Engineer: The target is a DUF3969 domain-containing protein from Psychrobacter.

Target sequence: MNSNDMIVSTFLIGIIRLLRLGEISIDQAHFLIFCPGALSRIEENNDLKGLAPIITQALELEDILSILGIEKYQQELTQLEQILVKRLTFDGHEFL

Starting minibinder: MSKKEKILEAFEEAGEAYLDGEDPKEVGKKFYEALKERGVEVDEDIAIALFEFLELGGMLVIDDEDEKKELKAKLYKLHVEVLEELAN

Folding the sequences together gives this model.
């Protein structure tokens, strides 16, 4: 995993943990990073484009909360965090 | 020293300026330079964007400067915790 991906992945994990803990709102997260502009920047960067599916899924979080409720929203946040943590702590390191 | 540990050290080095309220763009430049000194190649724009995003996270709903400082510190400390977990 390249250094750009590692840094952005760490930031995303932080944001998702703050969301899970209720320390920031989903509106703040959508303003920060879960927005079409950020997705475009990520898709255009060869080092970051592997994060595009994660950001695409995160764009749905406000709708999940408002339509499906807090329990589903918390499950989605947990799933996204697990995906990101696995990327960064992958026990089958590709460069072994 | 692992790449994750180098990133953590660089983030902590720049983070003192962030907690002191320095301009997030200048903090991001410090982070970039600290990464470069440790041989970690990243895009300067990404390093800057990280600290600009941390600053913006506090500004949408908070008019109180003390509350902004507390949220900024919380965001910073949580990112340090994530980097520490990943470095171990």
């Amino acid at each position: 995993m390249n250094s750009n991906d590692m840094i952005v992945s760490t930031f995303l994990i932080g944001i998702i943990r703050l969301l899970r803990l209720g320390e920031i709102s989903i509106d703040q997260a959508h303003f920060l990073i879960f927005c079409p502009g950020a997705l475009s920047r990520i898709e255009e960067n060869n080092d970051l484009k592997g994060l595009a599916p994660i950001i695409t899924q995160a764009l749905e979080l406000e709708d999940i909360l408002s339509i499906l409720g807090i329990e589903k929203y918390q499950q989605e946040l947990t799933q996204l965090e697990q995906i990101l943590v696995k990327r960064l702590t992958f026990d089958g390191h590709e460069f072994l | 020293m692992s790449k994750k540990e180098k990133i953590l050290e660089a983030f902590e080095e720049a983070g003192e300026a962030y907690l002191d309220g320095e301009d997030p763009k200048e903090v991001g430049k410090k982070f970039y330079e600290a990464l470069k000194e440790r041989g970690v190649e990243v895009d300067e724009d990404i390093a800057i964007a990280l600290f600009e995003f941390l600053e913006l996270g506090g500004m949408l709903v908070i008019d109180d400067e003390d509350e902004k400082k507390e949220l900024k510190a919380k965001l910073y400390k949580l990112h340090v915790e994530v980097l520490e977990e990943l470095a171990n």

Analyst: Every structure and binding outcome here is predicted, and none has been measured.

Engineer: Is the K4R variant a stronger or weaker binder than the starting design, our first reference?

Analyst: Neither, it is predicted to be about on par. In the binder's first helix, arginine keeps lysine's positive charge and its hydrogen bond to the backbone of target Leu88. It also rests against target Met6, to no evident advantage, so Lys4 stays.

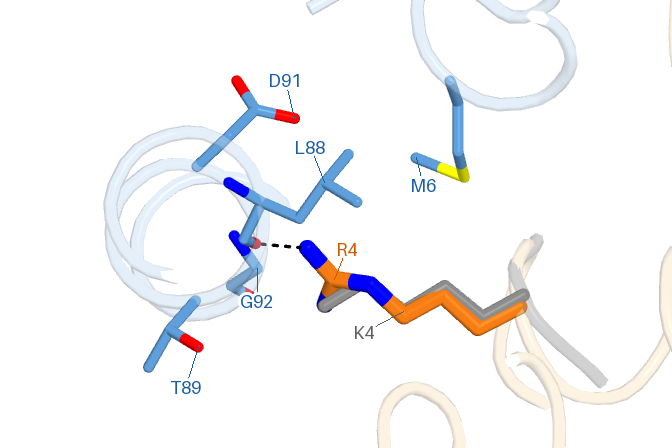
K4R near target Met6 and Leu88, with the old side chain gray, the new one orange and target residues blue. In every panel, a dashed line is a polar contact in that particular model; the discussion ignores those that don't recur across predictions.

Engineer: Would L83E with E85P make the binder better?

Analyst: Probably not; it looks worse, and the variant cannot be placed reliably on the target. In the fourth helix, Leu83 lies against target Thr10 and Glu85 forms a salt bridge with target Arg17. Charging a packing position could hurt, as could trading the bridge for a helix-breaking proline. Neither change is kept.

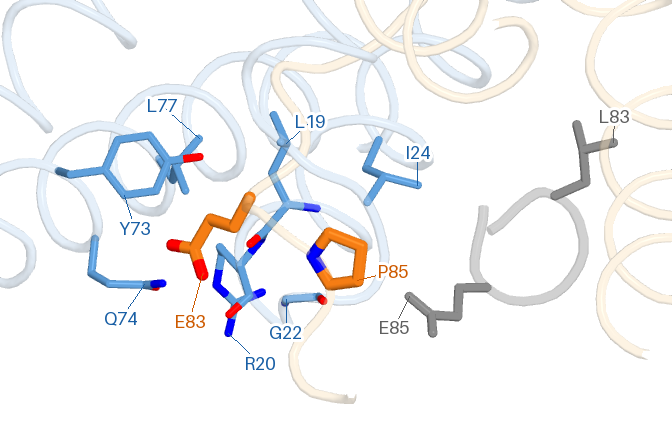
L83E and E85P laid onto the earlier design's pose, with target Leu19, Arg20, Ile24 and Tyr73.

Engineer: Imagine a version that differs only by I46V and L75I. How would its affinity compare?

Analyst: Its predicted affinity is higher, so it becomes the reference. In the third helix, the shorter Val46 still meets target Asn4 but lets go of Leu48. In the fourth, Ile75 touches target Leu18 as leucine does. These contacts don't explain the gain, and neither change can be credited alone.

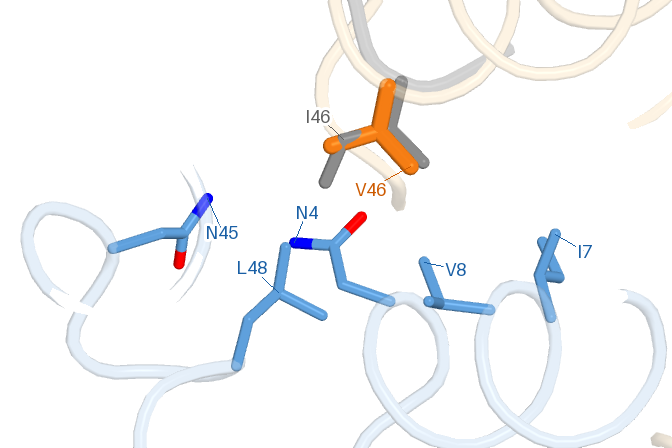
I46V among target Asn4, Ile7, Val8, Asn45 and Leu48.

Engineer: Is binding enhanced by F11H?

Analyst: No, it is predicted to be diminished, and the change is dropped. Neither residue at this first-helix position makes lasting contact with the target, so the effect may be indirect. Binder His79 shifts, giving up its hydrogen bond to the backbone of target Phe11 for one to Thr10.

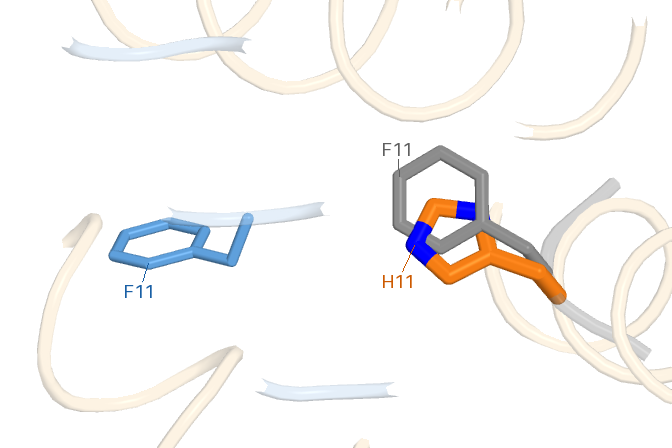
The binder's F11H change beside the target's own Phe11.

Engineer: Any binding benefit from L50F with H79A?

Analyst: None, the pair is a predicted liability and is set aside. Phe50, in the third helix, keeps leucine's contact with target Phe11 and adds target Ile7. In the fourth helix, His79 bonds to that Phe11's backbone and covers Gly14, whereas alanine only grazes Thr10. The vacated space is a plausible cause, though this pair alone can't establish it.

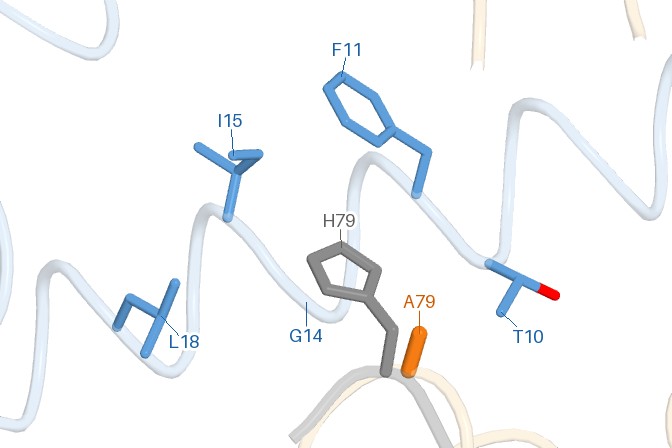
H79A facing target Thr10, Phe11 and Gly14.

Engineer: Is the L60M variant stronger or weaker than the reference?

Analyst: Neither, the two are modelled as about equal. Both hydrophobic side chains reach from a binder loop to target Phe31, while neighbouring Val61 loses touch with target Gln28. Leu60 stays.

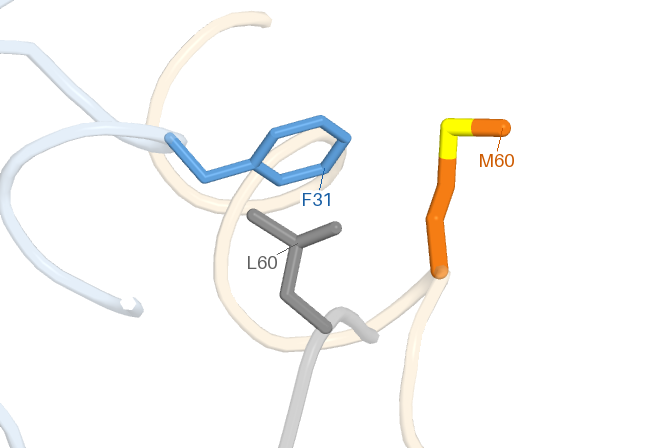
L60M beside target Phe31, with the old binder laid onto the new pose.

Engineer: Would L50F with H79F make the binder better?

Analyst: Probably not; it looks unchanged, so the reference holds. Phe50 again meets target Ile7 and Phe11. Phe79 forfeits histidine's hydrogen bond but covers target Thr10, Phe11 and Gly14. This differs from the alanine variant only at position 79, suggesting that a ring filling that space matters more than the bond.

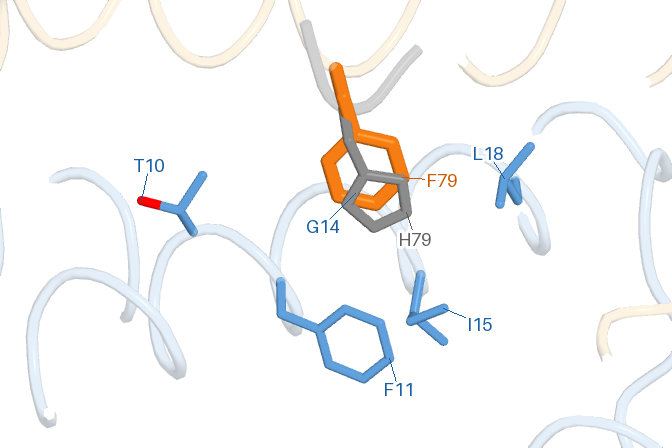
H79F facing target Thr10, Phe11 and Gly14.

Engineer: Suppose the only change is L71F. How would affinity compare?

Analyst: It is expected to be comparable. Leu71, in the fourth helix, just brushes target Glu23, while the larger phenylalanine settles against Ile24. The new hydrophobic contact brings no apparent gain, and Leu71 remains.

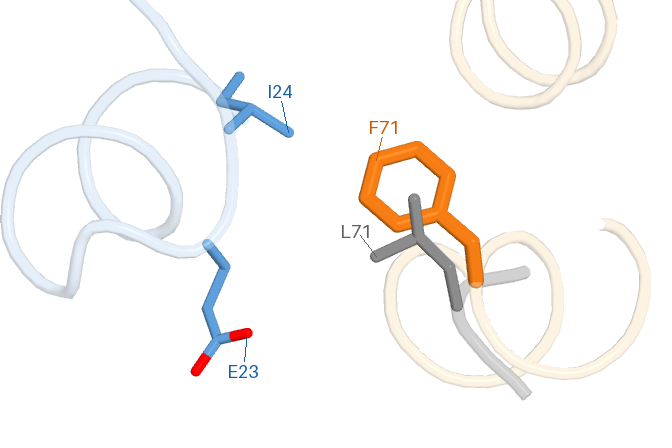
L71F near target Glu23 and Ile24.

Engineer: Does L54I enhance binding?

Analyst: No, predicted binding falls, so Leu54 is retained. From the third helix, leucine presses on target Phe11, which isoleucine hardly reaches. Binder His79 also loses its backbone hydrogen bond there. Branching closer to the backbone probably gives isoleucine the wrong shape for this ring.

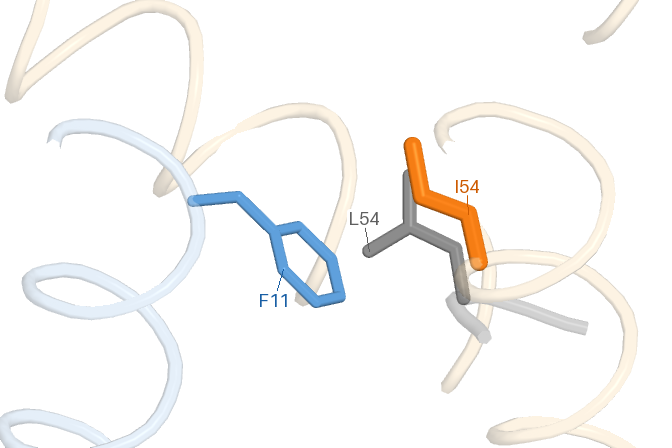
L54I beside target Phe11.

Engineer: Is there any benefit from L78S?

Analyst: Yes, a large predicted benefit, making this the new reference. Leu78, in the fourth helix, lies across target Gly14, Arg17 and Leu18. Serine keeps the Gly14 and Leu18 contacts and hydrogen-bonds to Gly14's backbone. Binder Ile75 now reaches target Ile15, and His79 bonds to target Thr10. Glycine leaves its backbone accessible, so a small polar partner may let the helices sit closer.

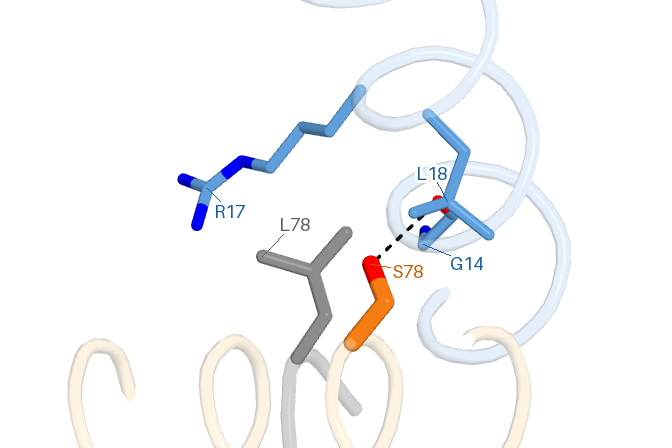
L78S opposite target Gly14, Arg17 and Leu18.

Engineer: Is the K4A variant a stronger or weaker binder?

Analyst: Stronger, by prediction, and it is carried forward. Alanine gives up the hydrogen bond to target Leu88 and only skims Met6, while binder Glu52 gains a salt bridge with target Arg41. Since arginine keeps the Leu88 bond without helping, a short, helix-friendly residue may simply let the binder settle better.

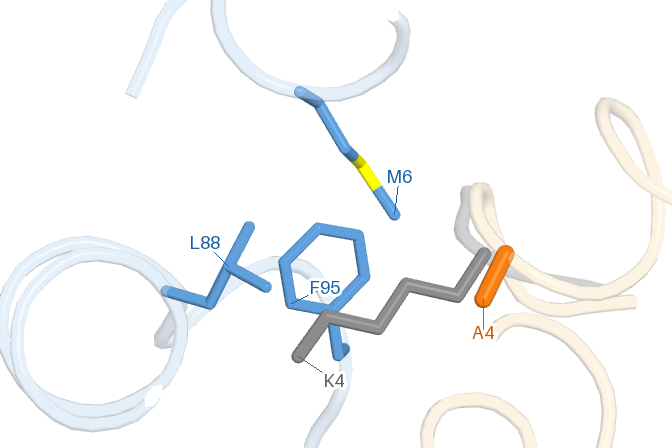
K4A near target Met6, Leu88 and Phe95.

Engineer: Would D43Q improve the binder?

Analyst: Probably not; it looks much the same. Asp43, in the loop before the third helix, hydrogen-bonds to target Asn4 and Asn45 but sits near the like-charged Asp47. Glutamine turns that repulsion into a hydrogen bond. It also loses the side-chain bond to Asn4, and binder Val46 leaves target Ile7, so the effects may cancel. Asp43 stays.

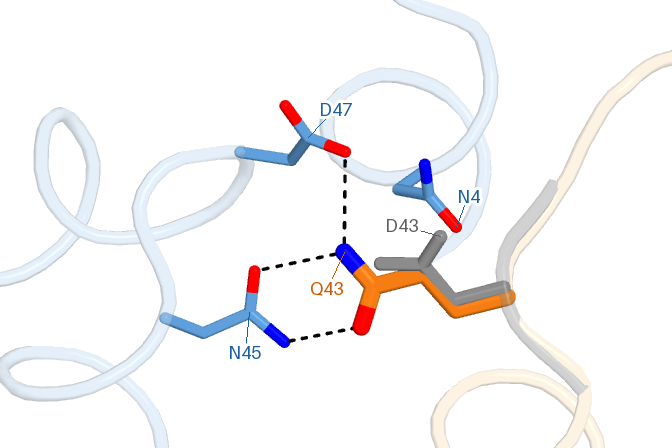
D43Q among target Asn4, Asn45 and Asp47.

Engineer: Picture the reference with just A49L. What happens to affinity?

Analyst: The computed affinity is roughly unchanged, and Ala49 is kept. In the third helix, alanine scarcely meets target Arg41, whereas leucine lies against it. Binder Leu50 and Phe53 also gain contacts, but Val46 loses target Ile7 and Leu48, so the packing seems merely redistributed.

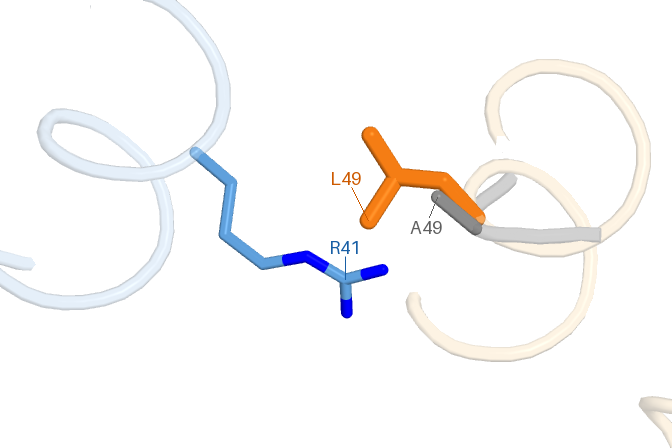
A49L beside target Arg41.

Engineer: Is binding enhanced by F11N with F51M?

Analyst: Yes, it is predicted to be enhanced, and both changes join the reference. Neither original phenylalanine touches the target consistently. Met51 now reaches from the third helix to target Phe11, which Asn11 only grazes. In the second helix, binder Phe31 gains that same ring and Leu35 gains target Ile7, though the Glu52 salt bridge disappears. Removing two bulky rings may allow snugger packing around the target's, but the credit can't be divided.

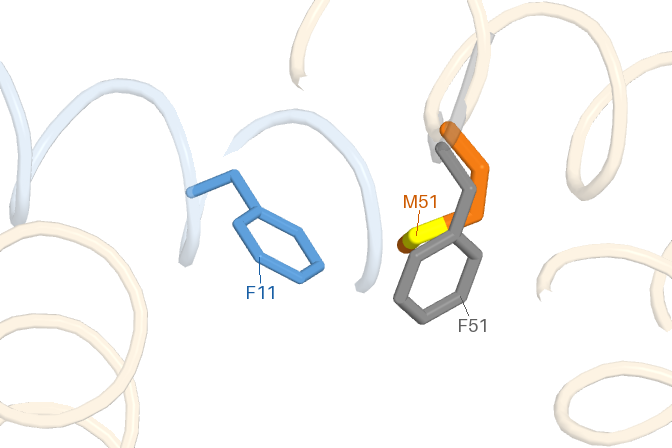
F51M beside target Phe11.

Engineer: Any benefit from K3E with V61M?

Analyst: None, it's a predicted liability, and both are dropped. In the first helix, Glu3 matches lysine's hydrogen bond to target Ser3 and its contact with Met6. In a loop, Met61 meets target Phe31 just as valine does. Binder Leu71 loses target Ile24, but the contacts offer no clear explanation.

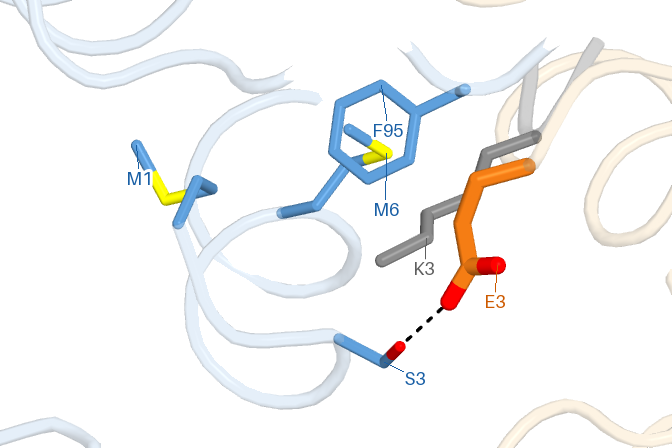
K3E near target Met1, Ser3, Met6 and Phe95.

Engineer: Is the variant with S78R and E81F stronger or weaker?

Analyst: Much weaker, in the prediction, so the reference stands. Arg78 loses serine's bond to target Gly14 and brings bulk and positive charge against target Arg17. One turn along the helix, Glu81 lightly touches that arginine, while Phe81 finds no regular partner. Binder Phe31 and Met51 also come off target Phe11. Crowding at 78 would fit the leucine result, although E81F may contribute.

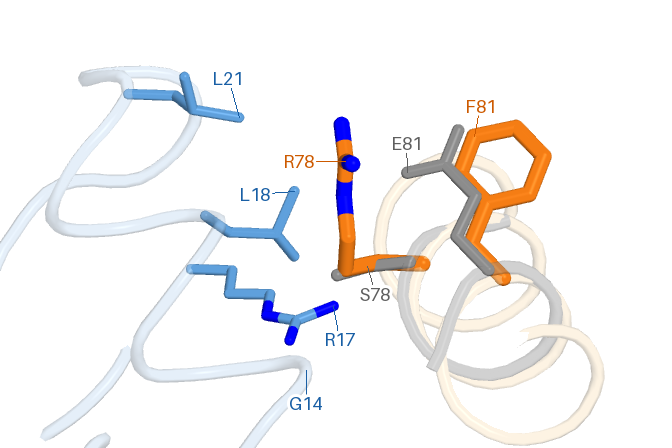
S78R and E81F opposite target Gly14, Arg17, Leu18 and Leu21.

Engineer: Would K3E alone make the binder better?

Analyst: Probably not; it looks worse, so this change is enough for a predicted loss without V61M. The contacts with target Ser3 and Met6 survive, but binder Phe31 and Met51 lose target Phe11. The target is acidic overall, so the charge reversal could be unfavorable in both Glu3 variants. Lys3 stays.

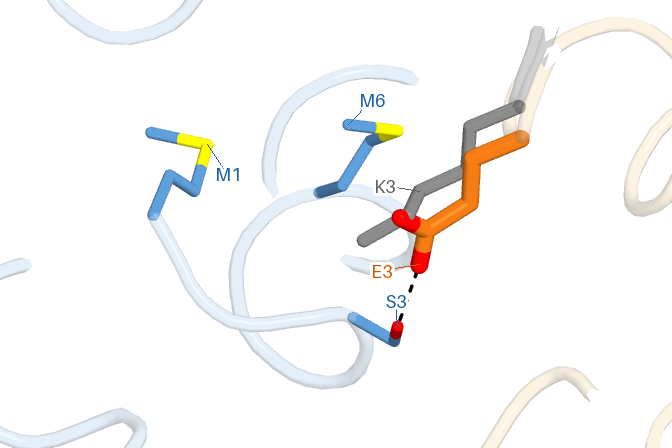
K3E near target Met1, Ser3 and Met6.

Engineer: Imagine changing only A49Q. How would affinity compare?

Analyst: Predicted affinity is about level. Glutamine could accept a hydrogen bond from target Arg41, but it only brushes that residue, as alanine does. With leucine also neutral, this position seems tolerant, and Ala49 remains.

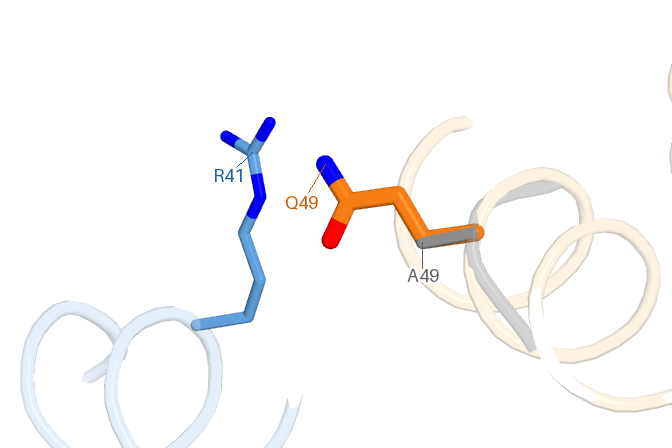
A49Q beside target Arg41.

Engineer: Is binding enhanced by A73R?

Analyst: No, it is essentially unaltered in the model. Neither side chain engages the target from this fourth-helix position. Binder Leu60 picks up a contact with target Phe31, without apparent benefit, and the change is not kept.

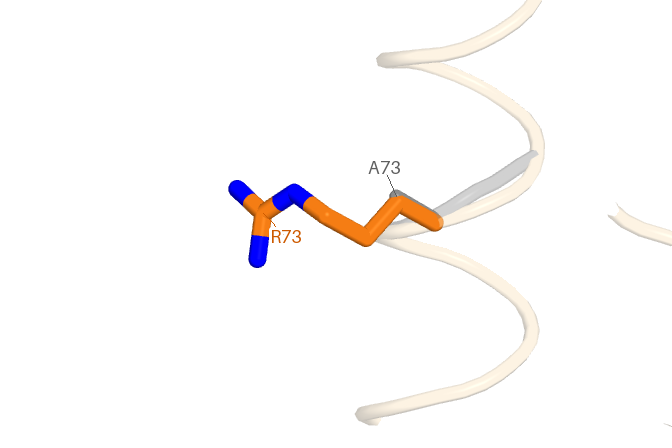
A73R, with no target residue close enough to be drawn.

Engineer: Which design is best overall?

Analyst: The one combining K4A, F11N, I46V, F51M, L75I and L78S. It is predicted to bind far better than the start, with a confidently modelled interface.

Final sequence: MSKAEKILEANEEAGEAYLDGEDPKEVGKKFYEALKERGVEVDEDVAIALMEFLELGGMLVIDDEDEKKELKAKIYKSHVEVLEELAN

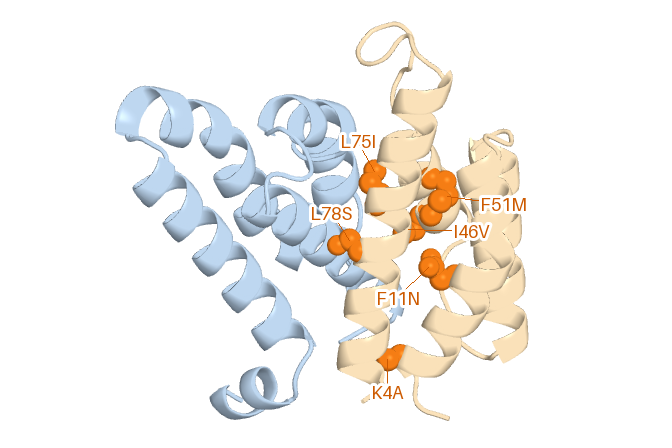
The final complex, with the target pale blue, the binder pale orange and side chains that differ from the start as orange spheres.

Engineer: What does this target want from a binder?

Analyst: The predictions favor hydrophobic side chains fitted around target Ile7 and Phe11. Binder Ile7, Phe31, Leu35 and Val42 cover the first, and Phe31, Leu50, Met51 and Leu54 surround the second. Opposite target Gly14, they favor a small hydrogen-bonding serine at 78, the clearest single gain, with a ring such as histidine at 79.

Along the same helix, binder Val82 and Leu83 cover target Thr10, while Lys74 and Glu85 pair with target Glu23 and Arg17. At the binder's other end, lysine is favored at 3 and a small alanine at 4.

The predictions argue against bulk at 78, alanine at 79, isoleucine at 54, glutamate at 3, histidine at 11, and glutamate at 83 combined with proline at 85. Substitutions at 43, 49, 60, 71 and 73 make little predicted difference, even when they add a contact. Close fit around target Phe11 and Gly14 appears to matter more.